# A nanobody interface on bacterial arsenate reductase

The target was a bacterial arsenate reductase, an enzyme that reduces arsenate to arsenite. The site was a mostly helical surface with adjoining loops, mixing leucines and alanines with charged residues.

Target sequence: MNVTLWHNPGCGSSKNALDYLRDKGIEPTIYLYLKEKPDAAVLTQILTQLKAKPSDILRPKEKLGEDLGLYAEGVPEETILAAMAANAKLIQRPVAITDKGAVIARPKTKIDEIL

Starting nanobody: QVQLQESGGGLVQPGGSLRLSCAASGFTSNDYTSNWVRQAPEKGLEWVSAIDDDSGPTYYKDSVKGRFTVSRDNAKNTLYLQMNSLKPEDAAQYYCAKVKESDYGYDTYRGQGTQVTVSS

Computed backbone of the complex, before any changes:
Amino acid sequence: MNVTLWHNPGCGSSKNALDYLRDKGIEPTIYLYLKEKPDAAVLTQILTQLKAKPSDILRPKEKLGEDLGLYAEGVPEETILAAMAANAKLIQRPVAITDKGAVIARPKTKIDEIL
Amino acid sequence: QVQLQESGGGLVQPGGSLRLSCAASGFTSNDYTSNWVRQAPEKGLEWVSAIDDDSGPTYYKDSVKGRFTVSRDNAKNTLYLQMNSLKPEDAAQYYCAKVKESDYGYDTYRGQGTQVTVSS
């Protein structure tokens, strides 16, 4: 089983998802999205796999999102997409991806849906 | 201690141009993302544009693409926003914001802003 994990080593939920996969005997391919800085095309592809819109993967209730005005009513989805491409810190994590689809692994057991 | 100071705002007619500057001091690396945000009276903040500090990719909200250009001069540690074909809806207080990952999350630094007024 080939699993890709969009991972932030400094994030507890991201580490929990990695440990969950390893406890199942799965070593995921790690995508360090904060270093990789996915562009709009990469984000559009992952949103398709998640069956989600940009606002669905914007981290909620973050000072960064507030400081950039991304939680205001009426912000266009394409503006959120561009802002996330510019500021990868805005992207919700972890994301798990297989040939069956993708999920936001919050909680980590959502990964079971795509294994 | 880091500091950001915006300048270059003013009064302009519709269709006119302005160039905003954001002078940065105390920043010792180029691993930030620099953002322009704006706020019109009685409105929330609105993200406008960004550039990676290492002179990397630029990003724009759709309504300003083709009219605004964000750029940096790393030798002067200064961020710019060239605004052409200004419209009344562009009138706002403009702020620059620098964003970097910190030990406990993400640090955001923002200046006091500079006012852009587009005459009606």
């Amino acid at each position: 089983m080939n699993v890709t994990l969009w991972h932030n080593p400094g994030c507890g939920s991201s580490k929990n998802a990695l440990d969950y996969l390893r406890d199942k005997g799965i070593e995921p391919t790690i995508y360090l999205y904060l270093k990789e800085k996915p562009d709009a095309a990469v984000l559009t592809q992952i949103l398709t796999q998640l069956k989600a819109k940009p606002s669905d993967i914007l981290r909620p209730k973050e000072k960064l999102g507030e400081d950039l005005g991304l939680y205001a009513e009426g912000v266009p989805e394409e503006t959120i997409l561009a802002a996330m491409a510019a500021n990868a810190k805005l992207i919700q994590r972890p994301v798990a991806i297989t040939d069956k689809g993708a999920v936001i692994a919050r909680p980590k057991t959502k990964i079971d849906e795509i294994l | 201690q880091v500091q950001l100071q915006e300048s270059g705002g003013g009064l302009v007619q519709p269709g006119g141009s302005l160039r905003l500057s954001c002078a940065a001091s105390g920043f010792t690396s180029n691993d930030y993302t620099s953002n322009w945000v704006r706020q019109a009276p009685e409105k929330g903040l609105e993200w406008v544009s960004a550039i990676d500090d290492d002179s990397g990719p630029t990003y724009y909200k759709d309504s300003v693409k083709g009219r605004f250009t964000v750029s940096r001069d790393n030798a002067k540690n200064t961020l710019y926003l060239q605004m052409n074909s200004l419209k009344p809806e562009d009138a706002a207080q403009y702020y620059c914001a620098k964003v970097k990952e910190s030990d406990y999350g993400y640090d955001t630094y923002r200046g006091q802003g500079t006012q852009v007024t587009v005459s009606s």

All structures and binding effects here were computed rather than measured. Numbering is sequential along each chain and follows no antibody scheme. Each variant was built on and compared with the baseline, the best design so far.

## CDR1, CDR2 and CDR3 around the helical face

The first variant changed N to L at position 35 and Y to Q at position 106. N35 had rested against target L68 and hydrogen-bonded to target N87, while Y106 had touched target K89. Predicted binding was far weaker, with no reliable pose. Leucine cannot replace the amide's hydrogen bond, but either change could have been responsible.

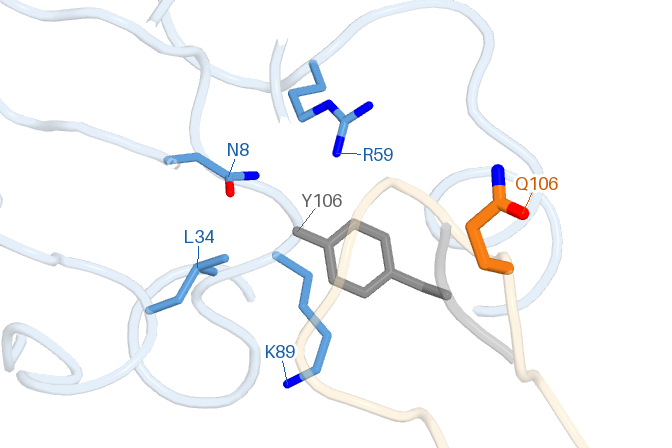
Y to Q at position 106, overlaid near target L34 and K89, with the old side chain gray, the new one orange and target residues blue. Only one of the repeated predictions is pictured each time, with dashes for its possible hydrogen bonds; some don't hold up in repeat predictions, and the text doesn't count them.

Next came A to D at position 50 and T to Y at position 108. A50 had grazed target A86, and T108 had leaned on target D67. The pair severely compromised predicted affinity and left the pose uncertain. One possible cost was confining a charge beside a nonpolar alanine.

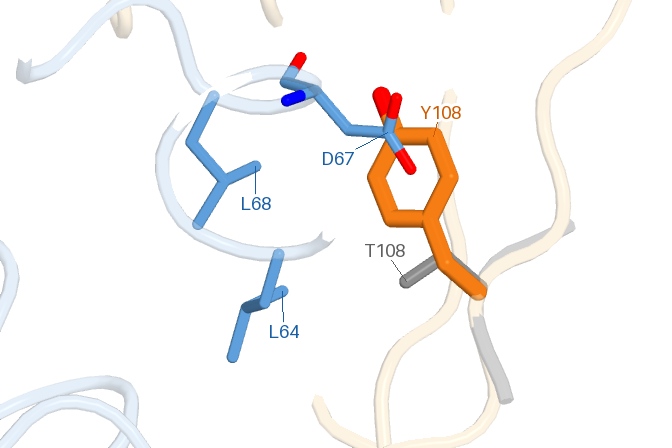
T to Y at position 108, overlaid near target L64, D67 and L68.

P to R at position 57 replaced a CDR2 residue with no lasting target contact. Introducing it increased predicted affinity, and R57 entered the baseline. The arginine only brushed target K37 and D39, so attraction to the aspartate was a tentative explanation.

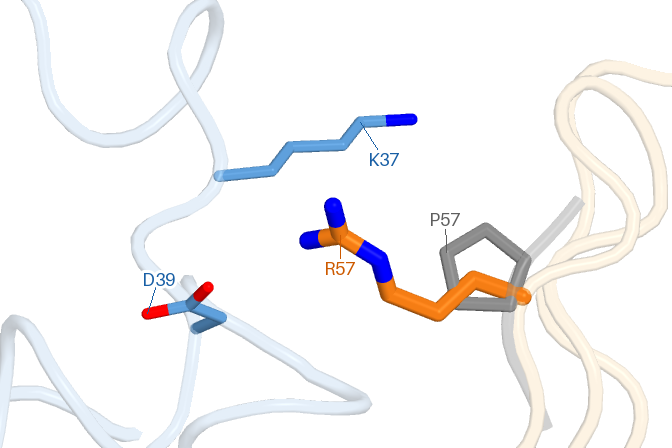
P to R at position 57, with target K37 and D39.

Another variant combined A to L at position 50, D to Q at position 52 and R to K at position 57. D52 had formed a salt bridge with target K37, while A50 and R57 had made their light contacts. Modelled binding was much weaker, without a dependable pose. The lost charge pair or crowding at position 50 may have contributed.

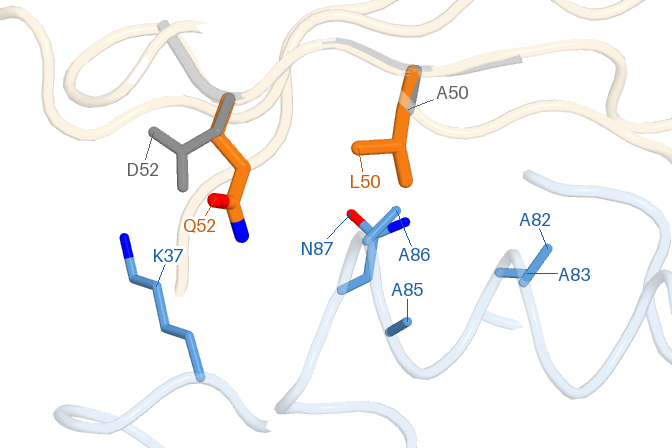
A to L at position 50 and D to Q at position 52, overlaid near target K37 and A86.

N to M at position 35 came with K to R at position 100 and T to L at position 108. N35 had engaged target L68 and N87, K100 had skimmed target K89, and T108 had met target D67. Together they badly compromised computed affinity, and no clear pose emerged. Placing nonpolar side chains opposite polar partners was a plausible cause.

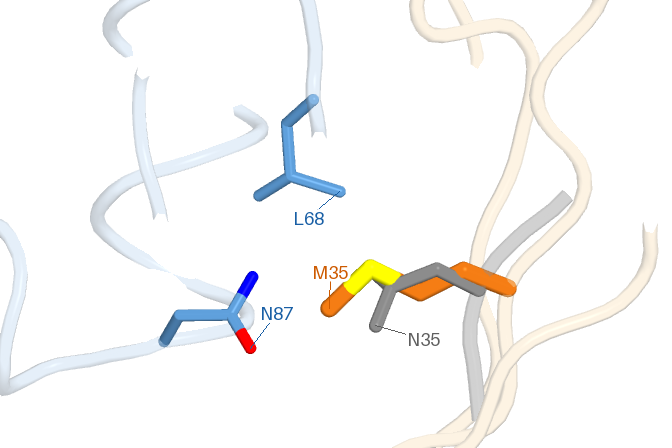
N to M at position 35, with target L68 and N87.

## CDR3 and its neighbours

D to Y at position 103 was paired with T to Y at position 108. D103 had lacked a steady partner, and T108 had touched target D67. Introducing both increased predicted affinity, and they were carried forward. Y103 lay against target P9 and L34 and made backbone hydrogen bonds to target N8 and K89, while Y108 covered target L64 and D67. Binder T33 also gained contacts with target K37 and A86, as did binder E101 with target N87. The rings probably added useful packing, though neither was tested alone. Tolerance of Y108 here cast suspicion on the aspartate at position 50 in the earlier pairing.

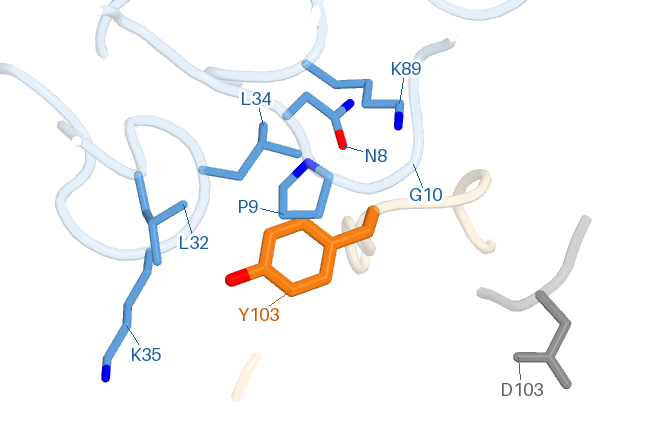
D to Y at position 103, overlaid near target N8, P9, L34 and K89.

N to L at position 35 was then combined with E to I at position 101. N35 had held target L68 and N87. E101 had lain along target N87, A88 and K89, hydrogen-bonding to the backbone of the last two. Predicted binding was far weaker, and the pose was unresolved. Both changes removed hydrogen-bonding groups, which likely mattered.

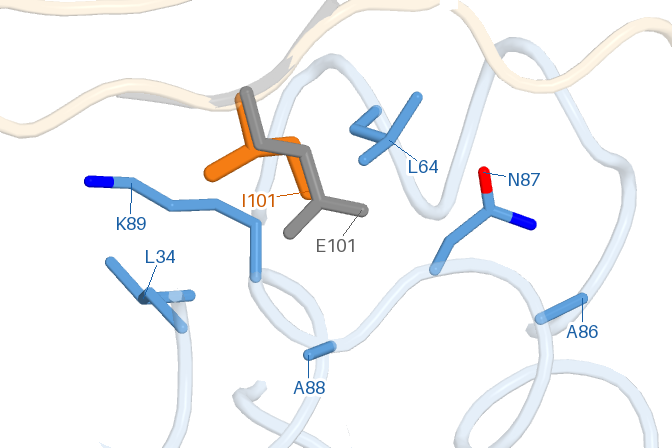
E to I at position 101, overlaid near target N87, A88 and K89.

E to L at position 101 replaced that same backbone-binding glutamate on its own. The change sharply compromised predicted affinity. Leucine still touched target N87, A88 and K89, but the hydrogen bonds were gone. This suggested that the carboxylate, a good acceptor for backbone NH groups, supplied something packing could not.

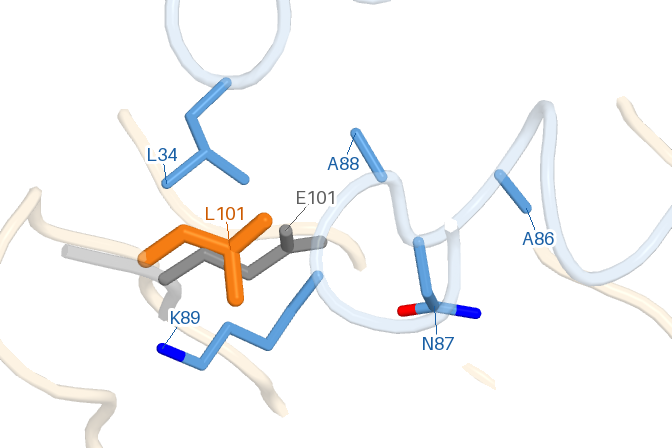
E to L at position 101, with target N87, A88 and K89.

A further variant joined A to L at position 50, V to N at position 99 and E to L at position 101. A50 had grazed target A86, V99 had contacted target L64, and E101 had bonded to the target backbone. Introducing them greatly decreased computed affinity and gave no trustworthy pose. Losing the glutamate may have been enough, leaving the other changes hard to judge.

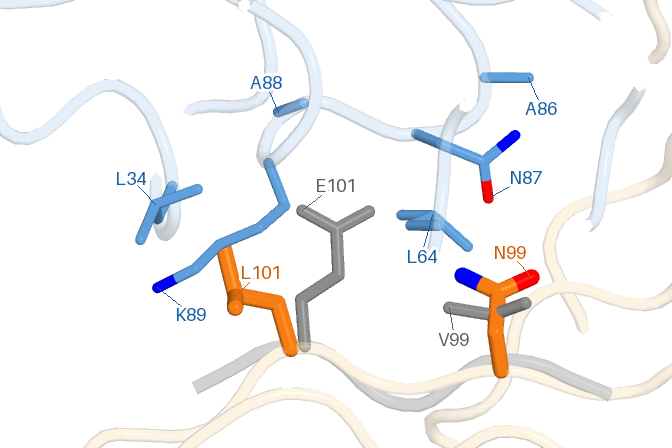
E to L at position 101 and V to N at position 99, overlaid near target L64, A88 and K89.

S to D at position 102 accompanied Y to L at position 106. S102 had made a backbone hydrogen bond to target K89. In this baseline, Y106 had rested on target K63 and L64, bonding to the latter's backbone. Predicted binding was about the same, so the baseline stayed. D102 merely brushed target L34, L106 grazed target K89, and binder T33 and Y103 lost hydrogen bonds. The contacts did not explain why this cost so little.

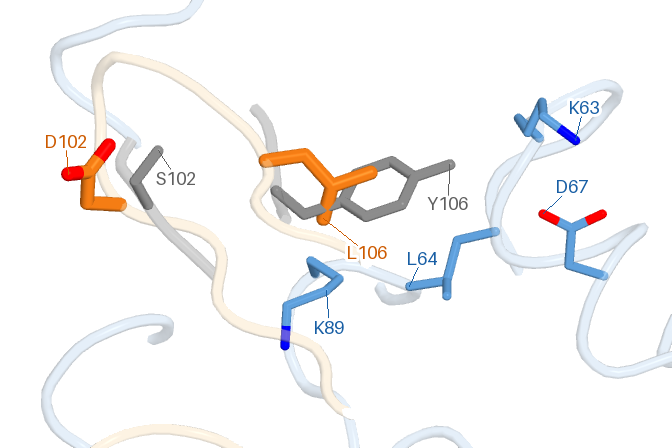
Y to L at position 106 and S to D at position 102, with target K63, L64 and K89.

N to L at position 35 was also tried with V to I at position 99. N35 had contacted target L68 and N87, and V99 had met target L64. The pair heavily compromised modelled affinity, with no settled pose. Since isoleucine is a modest step from valine, losing N35 seemed the likelier cause.

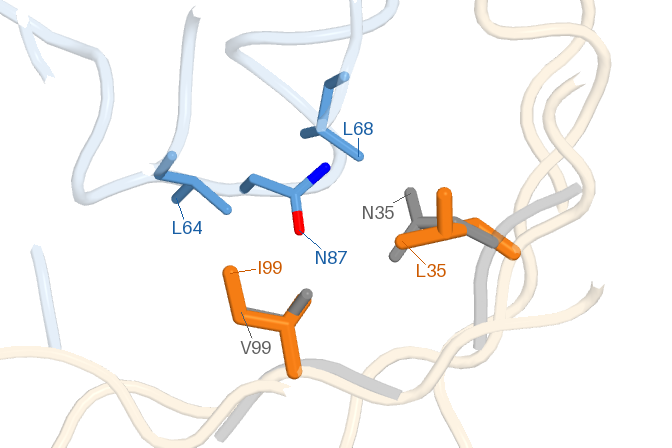
V to I at position 99 and N to L at position 35, overlaid near target L64, L68 and N87.

Y to F at position 106 removed the hydroxyl that had bonded to the backbone of target L64. Introducing it left predicted affinity essentially unchanged, and it was not kept. The ring still covered target K63 and L64, so that bond appeared dispensable.

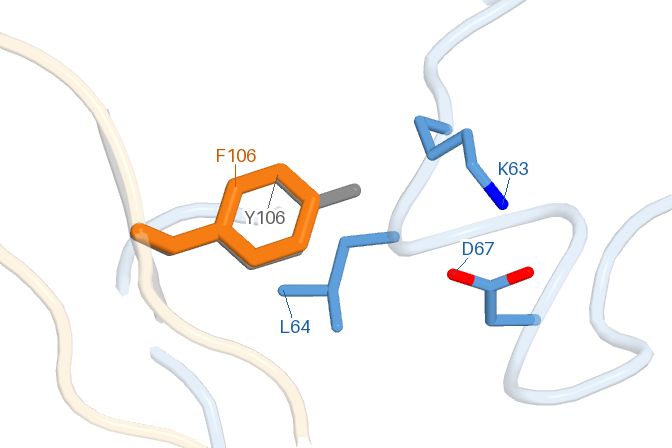
Y to F at position 106, with target K63, L64 and D67.

The next changes were S to T at position 55, Y to D at position 104 and Y to S at position 106. S55 had made no stable contact, Y104 had touched target G10, and Y106 had covered target K63 and L64. The combination spared predicted affinity without displacing the baseline. T55 and D104 had no steady partners, S106 skimmed target K89, and binder T33, V37 and Y103 lost contacts. Neither replaced ring seemed essential.

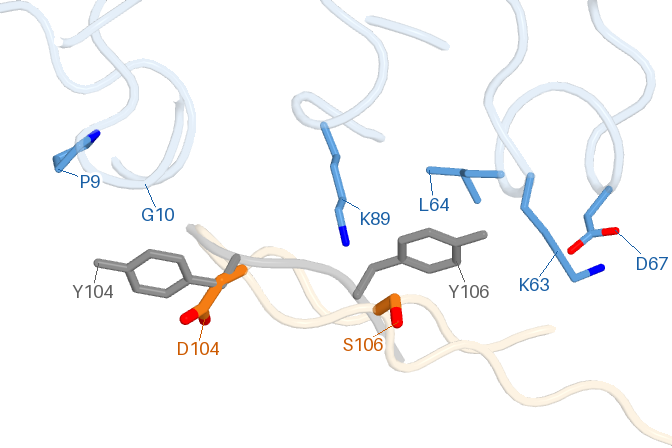
Y to S at position 106 and Y to D at position 104, with target G10, K63, L64 and K89.

## The CDRs across the wider site

T to Y at position 33 altered a CDR1 residue that had sat against target A86, hydrogen-bonding to its backbone and to target K37. Predicted binding was far weaker, and the nanobody could not be placed reliably. The ring was probably too large for threonine's space.

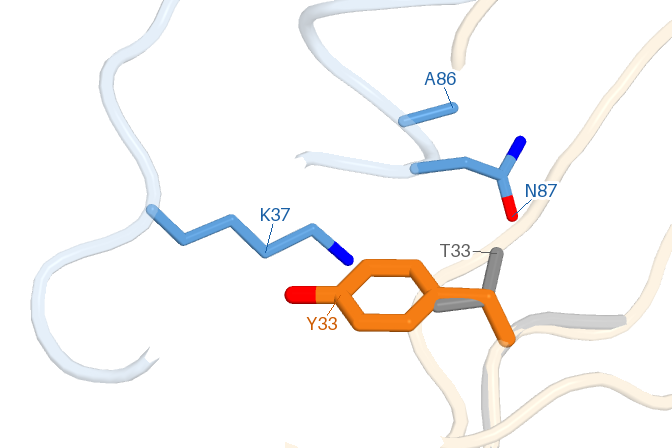
T to Y at position 33, overlaid near target K37, A86 and N87.

Y to F at position 103 trimmed the residue that had engaged target N8, P9, L34 and K89. The change spared computed affinity, and the baseline kept tyrosine. F103 retained those contacts except the bond to target K89 and added target L32 and K35, while binder Y106 slipped off target K63. The hydroxyl apparently mattered little.

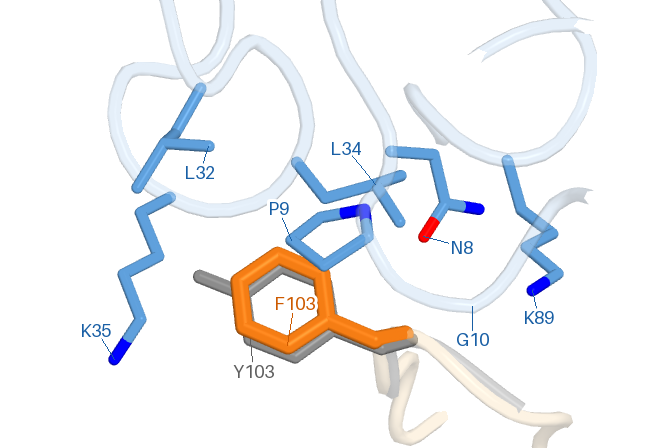
Y to F at position 103, with target N8, P9, L32, L34 and K35.

D to Y at position 54 and D to S at position 107 came with a reversion, Y to T at position 108. Neither aspartate had held a steady contact, whereas Y108 had covered target L64 and D67. Introducing the set increased predicted affinity, making it the baseline. Y54 and S107 had no stable partners, and T108 touched only target D67. Binder Y106 gained hydrogen bonds to target E62 and the target K63 backbone, plus packing against target K89. Binder T33 lost its bond to target K37, and binder W47 left target T79. Less negative charge near the target's acidic residues, or a repositioned CDR3, may have helped.

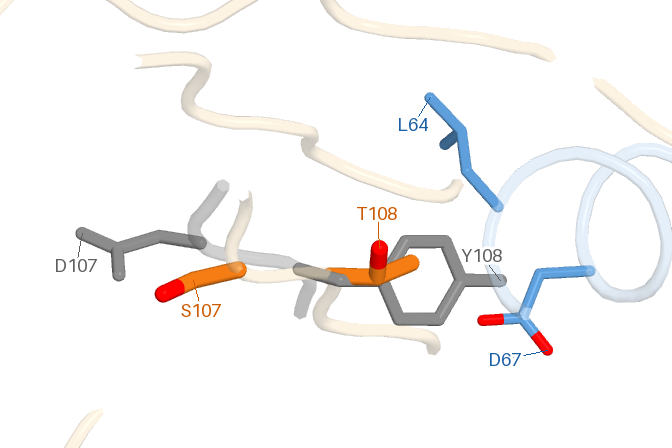
Y to T at position 108 and D to S at position 107, with target L64 and D67.

D to L at position 52 was combined with Y to W at position 59 and G to A at position 105. D52 had paired with target K37, Y59 had covered target A85 and A86, and G105 had grazed target K89. Predicted binding was weaker, and the baseline stood. Each new residue kept the same partners, but the salt bridge became simple packing, and binder Y106 lost its bonds to target E62 and K63. Those polar losses plausibly explained the decline.

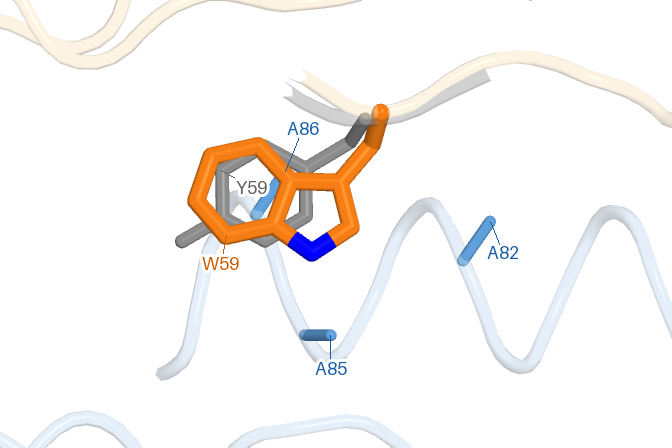
Y to W at position 59, with target A82, A85 and A86.

## The whole interface

The best design carried Y54, R57, Y103 and S107, with threonine restored at position 108. It was predicted to bind far better than the starting nanobody.

Final sequence: QVQLQESGGGLVQPGGSLRLSCAASGFTSNDYTSNWVRQAPEKGLEWVSAIDDYSGRTYYKDSVKGRFTVSRDNAKNTLYLQMNSLKPEDAAQYYCAKVKESYYGYSTYRGQGTQVTVSS

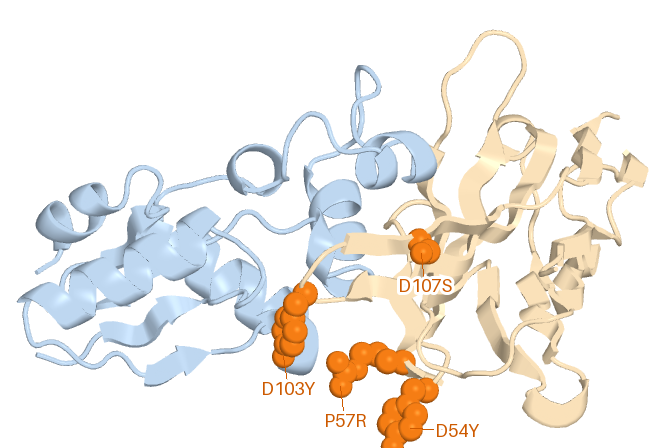
The final complex, with the target pale blue, the binder pale orange and side chains that differ from the start as orange spheres.

The predictions favored a nonpolar contact patch supported by well-placed polar groups. Binder V37, L45 and W47, never varied, packed around target L68 and its neighbours. Binder Y59 covered target A85 and A86, and binder V99 met target L64.

Single changes most clearly supported glutamate at binder position 101 and small, polar threonine at position 33, both bonding to the target backbone. Combined changes suggested keeping binder N35 for target N87, binder D52 for target K37 and a small residue at position 50. Arginine was favored over proline at position 57, and either tyrosine or phenylalanine suited position 103. Positions 102, 104 and 106 were tolerant where tested.

The predictions argued against bulk at binder position 33 and leucine at 101 and, less directly, against bulk or negative charge at 50 and nonpolar replacements at 35 and 52.